# Reviewing substitutions in a minibinder against a DUF1353 domain-containing protein

The target is a DUF1353 domain-containing protein from Cytophagaceae, and the sequence used here may be just one domain of it.

Target sequence: MHLEKVEPGPGEKSTRFRVLIDCQFEHLGRIYTIPAGFKTDFSSVPRPIWPIIPPHGLATIPSIKHDYLYDFQIGEKEIGRKRARQEADQAFLRDLIEEGMKPAQARLMYGMVRLFGRPFWIH

The binding site is a largely helical surface that mixes hydrophobic and basic side chains. Facing it is an 81-residue minibinder.

Starting design: NELIEAFKELIKLFAEHFPNYDVDIDDFIDDIQVVLAETGSDDALLDFFYRLYVPIAEYAEAYGNEELLRKAYKIFLKVLQ

Folding the sequences together gives this model.
């Protein structure tokens, strides 16, 4: 995945990243494309964990996919909000492990999105 | 470790008031302990506690849950020393 750092604009509190090239992934048996131009500030990952386990580095691709699933409520129409968010968070955990994150770190990140991620599942 | 006990108390308190998730609290606390043992800094641990308190207090206010807000603040004061 190719990314560019985007400095905060007026009224924005955090640096964002922009996806430079379309990125495909599979979720719940379907293929999704994160389009070139997609901007994320990793907001679906609760900020309290950021100083300890940043949502970038090993977590960059997992966090962008997690933001995408949250921003578009992927799966909500098919299996309901509660289950769709649970599936997105489980995919986040699997993706973190696949990127080589230490298991305890990956599980802690997962626990953070499970406990505190709900407000970021918009609509 | 008094700070670890404060983490446990705060998370358990939150879970009692917002049980809509599938996290085993004891496992979550164990993972905190493993990760914090790797940080080597008391300041990072303390900062994480304060950062965790803020969203819990905001949840309590948003839902009008005065009991959660009061009890979370009491835990926060124990750590603030």
């Amino acid at each position: 995945m190719h990314l560019e750092k985007v400095e905060p604009g007026p009224g924005e509190k955090s640096t964002r990243f922009r996806v430079l090239i379309d990125c495909q992934f599979e979720h719940l048996g379907r293929i999704y494309t994160i389009p070139a131009g997609f901007k994320t500030d990793f907001s679906s990952v609760p900020r309290p964990i950021w100083p300890i386990i940043p949502p970038h580095g090993l977590a960059t691709i997992p966090s962008i996919k997690h933001d995408y699933l949250y921003d578009f409520q992927i799966g909500e129409k098919e299996i309901g909000r509660k289950r769709a968010r649970q599936e997105a968070d489980q995919a986040f955990l699997r993706d973190l492990i696949e990127e080589g994150m230490k298991p305890a770190q990956a599980r802690l990140m997962y626990g953070m999105v499970r406990l505190f991620g709900r407000p970021f599942w918009i609509h | 470790n008094e700070l670890i006990e404060a983490f446990k108390e705060l998370i358990k308190l939150f879970a009692e008031h917002f049980p809509n998730y599938d996290v085993d609290i004891d496992d979550f606390i164990d993972d905190i302990q493993v990760v914090l043992a790797e940080t080597g800094s008391d300041d990072a641990l303390l900062d994480f506690f304060y950062r965790l308190y803020v969203p819990i207090a905001e949840y309590a206010e948003a839902y009008g849950n005065e009991e959660l807000l009061r009890k979370a603040y009491k835990i926060f004061l124990k750590v603030l020393q």

On the target, the site includes a nonpolar stretch (P48, I49, P51, I52 and I53), a helical face (A104, L108, G111, M112, L115 and F116) and the basic residues K82, R85, R107, R114 and R118. The binder meets it with helices 2 and 3, F14 of helix 1, and the loop that follows helix 1.

All structures and binding outcomes here are computed predictions, not measurements. Each round modifies the reference, meaning the best design so far, and is judged against it.

## Round 1: F48D+Y63E

F48D+Y63E is predicted to weaken binding greatly. In the reference, F48 on binder helix 3 rests against target P48, I49, I52 and M112, while binder Y63 only grazes target R118. The variant cannot be placed reliably on the target. Putting a carboxylate among nonpolar side chains is the likely problem, although the two substitutions are not tested apart.

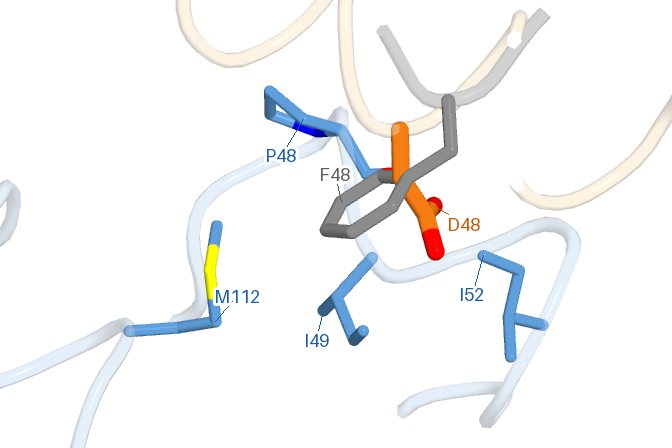
F48D overlaid on the earlier pose beside target P48, I49, I52 and M112, with the old side chain gray, the new one orange and target residues blue. Dashes in these pictures mark polar contacts in a single prediction; the text follows the consensus of the predictions, so the two can differ.

## Round 2: I32F

With I32F, the modelled interaction gets much weaker. I32, on binder helix 2, lies against target L108, and with phenylalanine there the binder has no dependable binding position. The larger, rigid ring may not fit the space that isoleucine occupies. The starting design remains the reference.

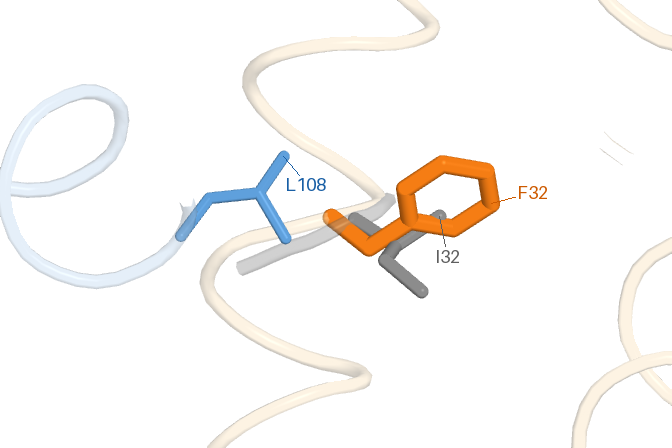
I32F overlaid on the earlier pose, next to target L108.

## Round 3: Y21D+D27Q

Predicted affinity increases with Y21D+D27Q. Binder loop position 21 has no stable target contact before or after. On helix 2, D27 has none either, and Q27 just brushes target R107. Elsewhere, binder N20, D22 and D31 gain packing against target R114, Q86 and A104, respectively.

The contacts of the changed residues do little to explain the gain, though a more acidic loop may suit the basic target surface nearby. Both substitutions are carried forward.

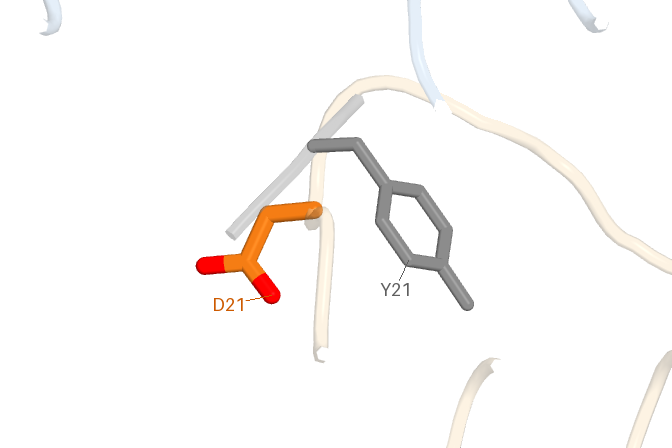
Y21D with the old binder overlaid on the new pose, and no target residue near enough to draw.

## Round 4: V35I+R51M

The modelled interface deteriorates with V35I+R51M. On binder helix 2, V35 touches target I53, A104, Q105 and L108, whereas I35 keeps only A104 and Q105. On helix 3, R51 lies along target P48 and P51, while M51 meets target P48, I49 and I52.

Binder V54 gains target P48, but binder N20, D31 and L36 each lose a packing contact. Isoleucine's extra carbon may nudge helix 2 out of place, although the methionine could also be responsible. Neither is kept.

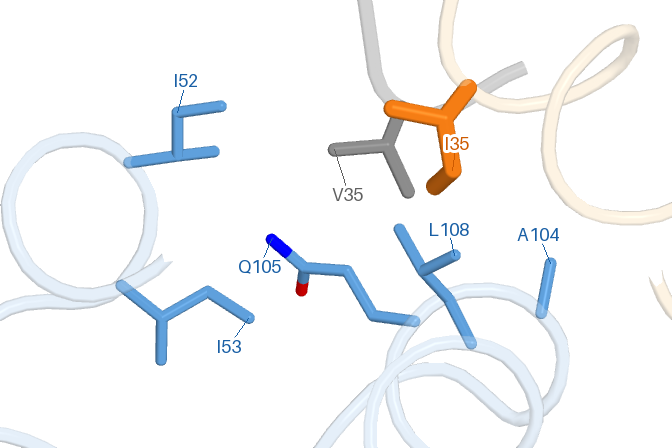
V35I among target I52, I53, A104, Q105 and L108.

## Round 5: N20D+L52V

N20D+L52V is predicted to strengthen binding. In the binder loop, N20 hydrogen-bonds to the side chain and backbone of target R114, while D20 instead sits against target K82. Binder D21 now forms a salt bridge with target R85 and leans on R114. On helix 3, L52 touches target M112 and F116, and the shorter V52 retains only F116. Binder I11 also reaches target L115.

Better charge pairing in the loop, an easier fit for helix 3, or both could account for the gain. The pair joins the reference.

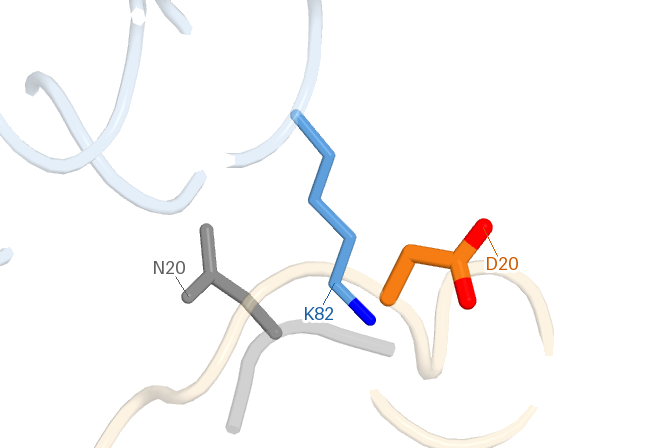
N20D beside target K82, with the old binder overlaid on the new pose.

## Round 6: Q27E+V52L

Predicted affinity decreases sharply with Q27E+V52L. Binder Q27 rests against target R107, and E27 turns that contact into a salt bridge. Binder L52 regains target M112 alongside F116. The loop also switches partners: binder D20 pairs with target R85 and R114, and binder D21 with target K82.

These contacts look favorable and do not explain the loss. Both substitutions undo part of an earlier improvement, by restoring an acid at 27 and leucine at 52, so either may be responsible. The reference stands.

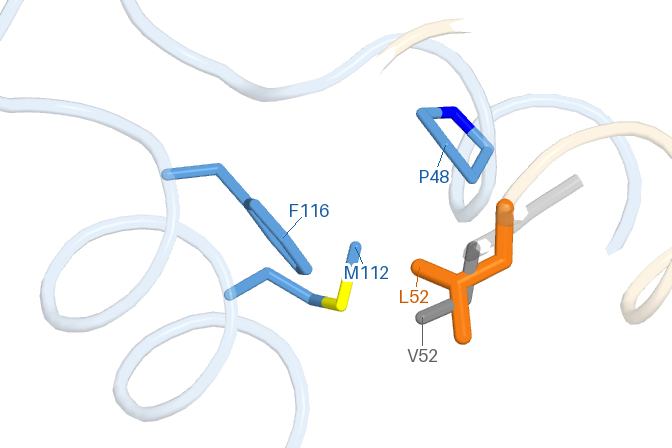
V52L with target P48, M112 and F116.

## Round 7: D31Q

On its own, D31Q is predicted to diminish binding severely. D31, on binder helix 2, lies against target A104 and R107 and forms a salt bridge with the arginine. The glutamine variant yields no trustworthy pose and is dropped. Glutamine is neutral and longer, which suggests that aspartate's charge, its short reach or both matter here.

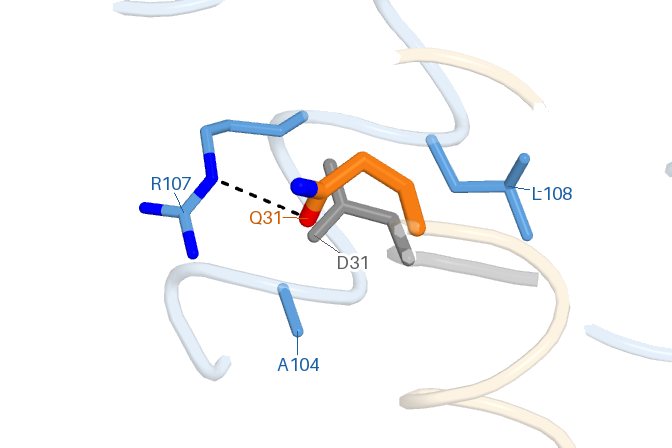
D31Q near target A104, R107 and L108.

## Round 8: D20Q+V52S

D20Q+V52S makes the modelled interaction far weaker. Binder position 20 trades its contact with target K82 for hydrogen bonds to target R85 and R114, while binder D21 moves from those arginines to K82. On helix 3, S52 gives up valine's contact with target F116 and only skims target P48. Binder I11 loses target L115.

A small polar serine probably covers the aromatic ring poorly, but the loop's lost charge may contribute too. Both substitutions are discarded.

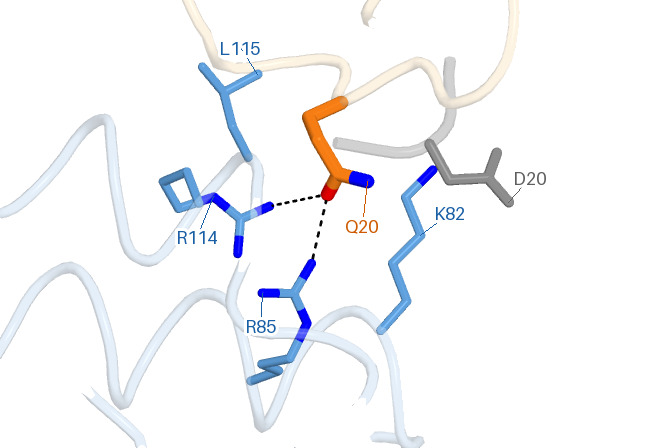
D20Q with target K82, R85, R114 and L115.

## Round 9: F48Y

F48Y is predicted to weaken binding. Where binder F48 contacts target P48, I49, I52 and M112, tyrosine holds on to I52 alone. Binder D20, Q27 and D31 also lose packing contacts. The only addition is a hydroxyl, so this nonpolar patch appears to disfavor polar groups, in keeping with round 1. Phenylalanine stays.

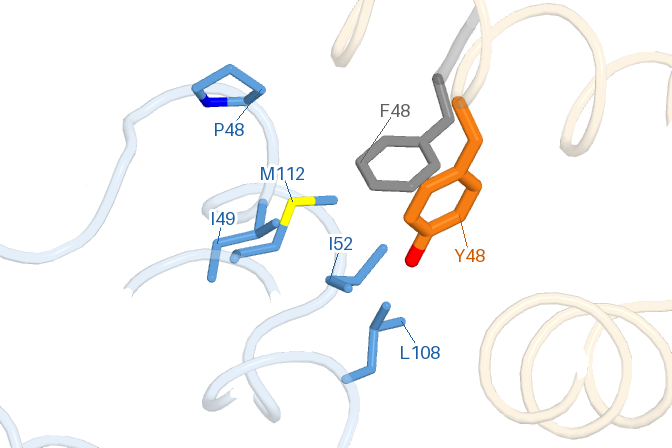
F48Y among target P48, I49, I52, L108 and M112.

## Round 10: D21Y+I56W

With D21Y+I56W, the modelled interface deteriorates badly. Binder D21 forms salt bridges with target R85 and R118 and touches R114, all of which Y21 exchanges for contact with target L115. On helix 3, W56 meets target F116 as I56 does, but binder F14 and Y59 lose their hold on that ring.

The missing salt bridges and crowding by tryptophan are both plausible causes. The reference is unchanged.

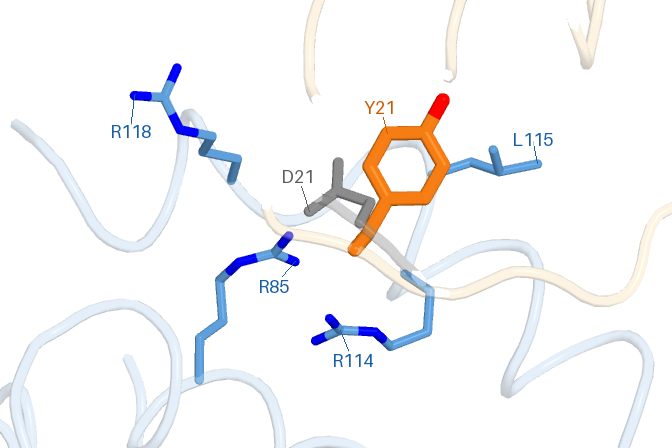
D21Y with target R85, R114, L115 and R118.

## Round 11: F28I+Y59F

F28I+Y59F brings a large decrease in predicted affinity. F28, on binder helix 2, spans target L108, G111, M112 and L115, while I28 reaches only G111. On helix 3, Y59 touches target F116 and P119, and F59 keeps just P119. Binder D21 also loses target R85 and R114.

Glycine leaves a hollow on a helix surface, and an aromatic ring probably fills it better than isoleucine does. The share due to Y59F is unknown, and neither substitution is adopted.

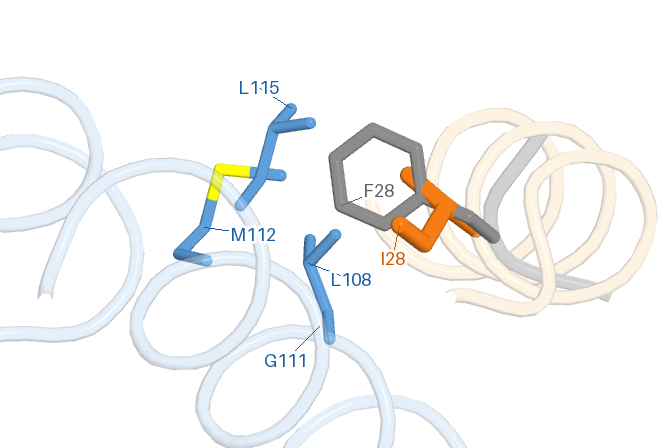
F28I facing target L108, G111, M112 and L115.

## Round 12: V23W

The modelled interaction gets much weaker with V23W. Both valine and tryptophan at this binder loop position contact target R114 and L115. Around them, binder D22 gains a hydrogen bond to target Q90, but binder F14 loses target F116 and binder D21 no longer rests on target R114. The bulky indole may disturb its neighbors' packing, and valine is retained.

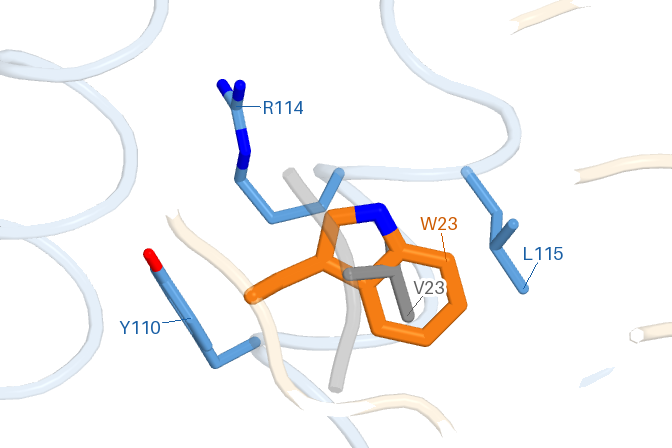
V23W beside target Y110, R114 and L115.

## Round 13: V23D+I32M

V23D+I32M is predicted to diminish binding. Binder D23 keeps valine's contact with target L115, loses R114 and adds a salt bridge to R118. On helix 2, M32 scarcely reaches target L108, which I32 sits against. Binder D21 loses its salt bridge to target R85, and binder I11 parts from target L115.

The new ion pair seems to come at the expense of an existing one, and looser packing at position 32 may add to the cost. The pair is set aside.

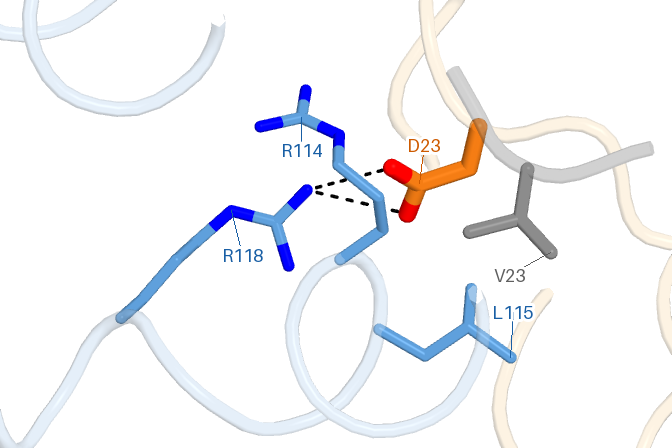
V23D with target R114, L115 and R118.

## Round 14: D20M+Y63F

Predicted affinity decreases with D20M+Y63F. Binder position 20 leaves target K82 for L115, and on helix 3, F63 lacks tyrosine's glancing contact with target R118. Binder D22 gains a hydrogen bond to target Y110, but binder D21 loses target R85 and R114, and binder Y59 loses target F116.

Methionine may draw the loop away from its basic partners, though an effect of Y63F cannot be excluded. Neither is carried forward.

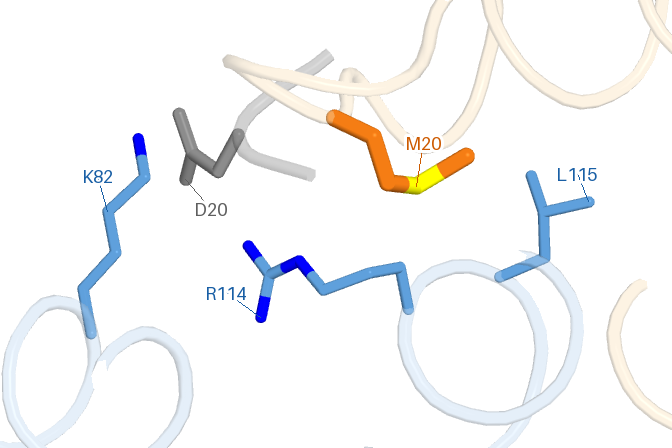
D20M near target K82, R114 and L115.

## Round 15: P55V

P55V is predicted to boost binding. Proline and valine at this position on binder helix 3 both touch target P48 and F116, so the contacts do not explain the gain. Valine restores the backbone amide hydrogen that proline lacks, and may allow a more regular helix while keeping a compact nonpolar side chain. P55V enters the reference.

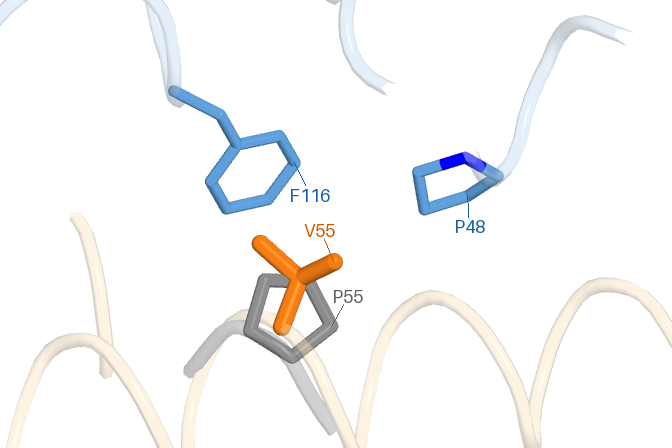
P55V with target P48 and F116.

## Round 16: I32F+L36V

The modelled interface deteriorates with I32F+L36V. On binder helix 2, F32 only grazes target L108, isoleucine's packing partner, and V36 loses leucine's contact with target I52. Binder D31 shifts its packing from target A104 to L108, while binder I11 and Q27 lose target L115 and R107, respectively.

The loss is milder than with I32F in round 2, but the reference has changed, so L36V cannot be credited with making room. Both substitutions are rejected.

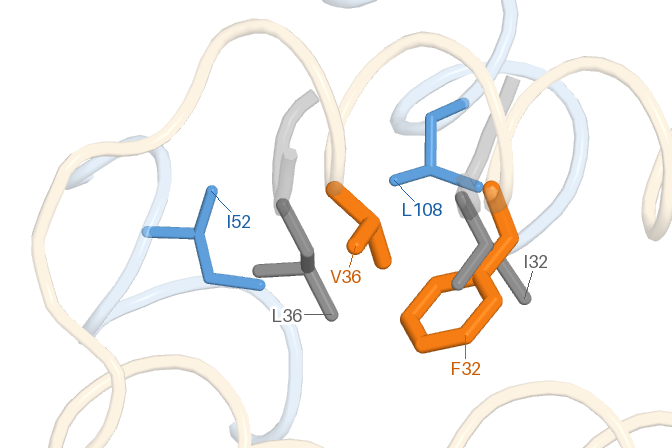
I32F+L36V beside target I52 and L108.

## The resulting design: N20D+Y21D+D27Q+L52V+P55V

The best design overall is the reference from round 15, which combines the substitutions of rounds 3, 5 and 15. It is predicted to bind far more strongly than the starting design, and its interface is modelled with confidence.

Final design: NELIEAFKELIKLFAEHFPDDDVDIDQFIDDIQVVLAETGSDDALLDFFYRVYVVIAEYAEAYGNEELLRKAYKIFLKVLQ

In this model, binder D20 forms salt bridges with target R85 and R114, binder D21 pairs with target K82, and binder D22 hydrogen-bonds to target Q86 and Y110. D20 and D21 change partners between models, so their overall charge is probably a safer guide than any one pairing.

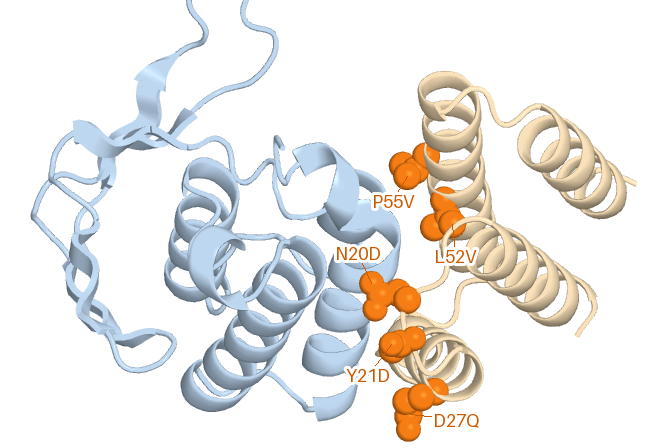
The whole final complex, with the target pale blue, the binder pale orange and the side chains that differ from the start as orange spheres.

## What this target wants from a binder

The predictions favor a closely fitted hydrophobic center. Binder F28 lies over target G111 and its neighbors, and binder F48 meets target P48, I49, I52 and M112. Around these rings, the preferred binder residues are aliphatic: V23 in the loop, I32, V35 and L36 on helix 2, and V52, V55 and I56 on helix 3. The helix 3 trio joins binder F14 and Y59 around target F116.

They also favor acids in particular places: binder D31 opposite target R107, and aspartates at 20 and 21 facing target K82, R85 and R114. At binder position 27, designs with neutral glutamine fare better than those with an acid. The evidence is most direct for binder V23, D31, I32, F48 and V55, whose positions are tested singly, while the other preferences rest on paired substitutions.

The predictions argue against large aromatics at binder positions 23 and 32, polar groups at 48 and replacing the acid at 31. Less certainly, they disfavor losing the ring at 28, leucine or serine at 52, and tryptophan at 56. They give little reason to add a salt bridge or a larger side chain where it would disturb the contacts already in place.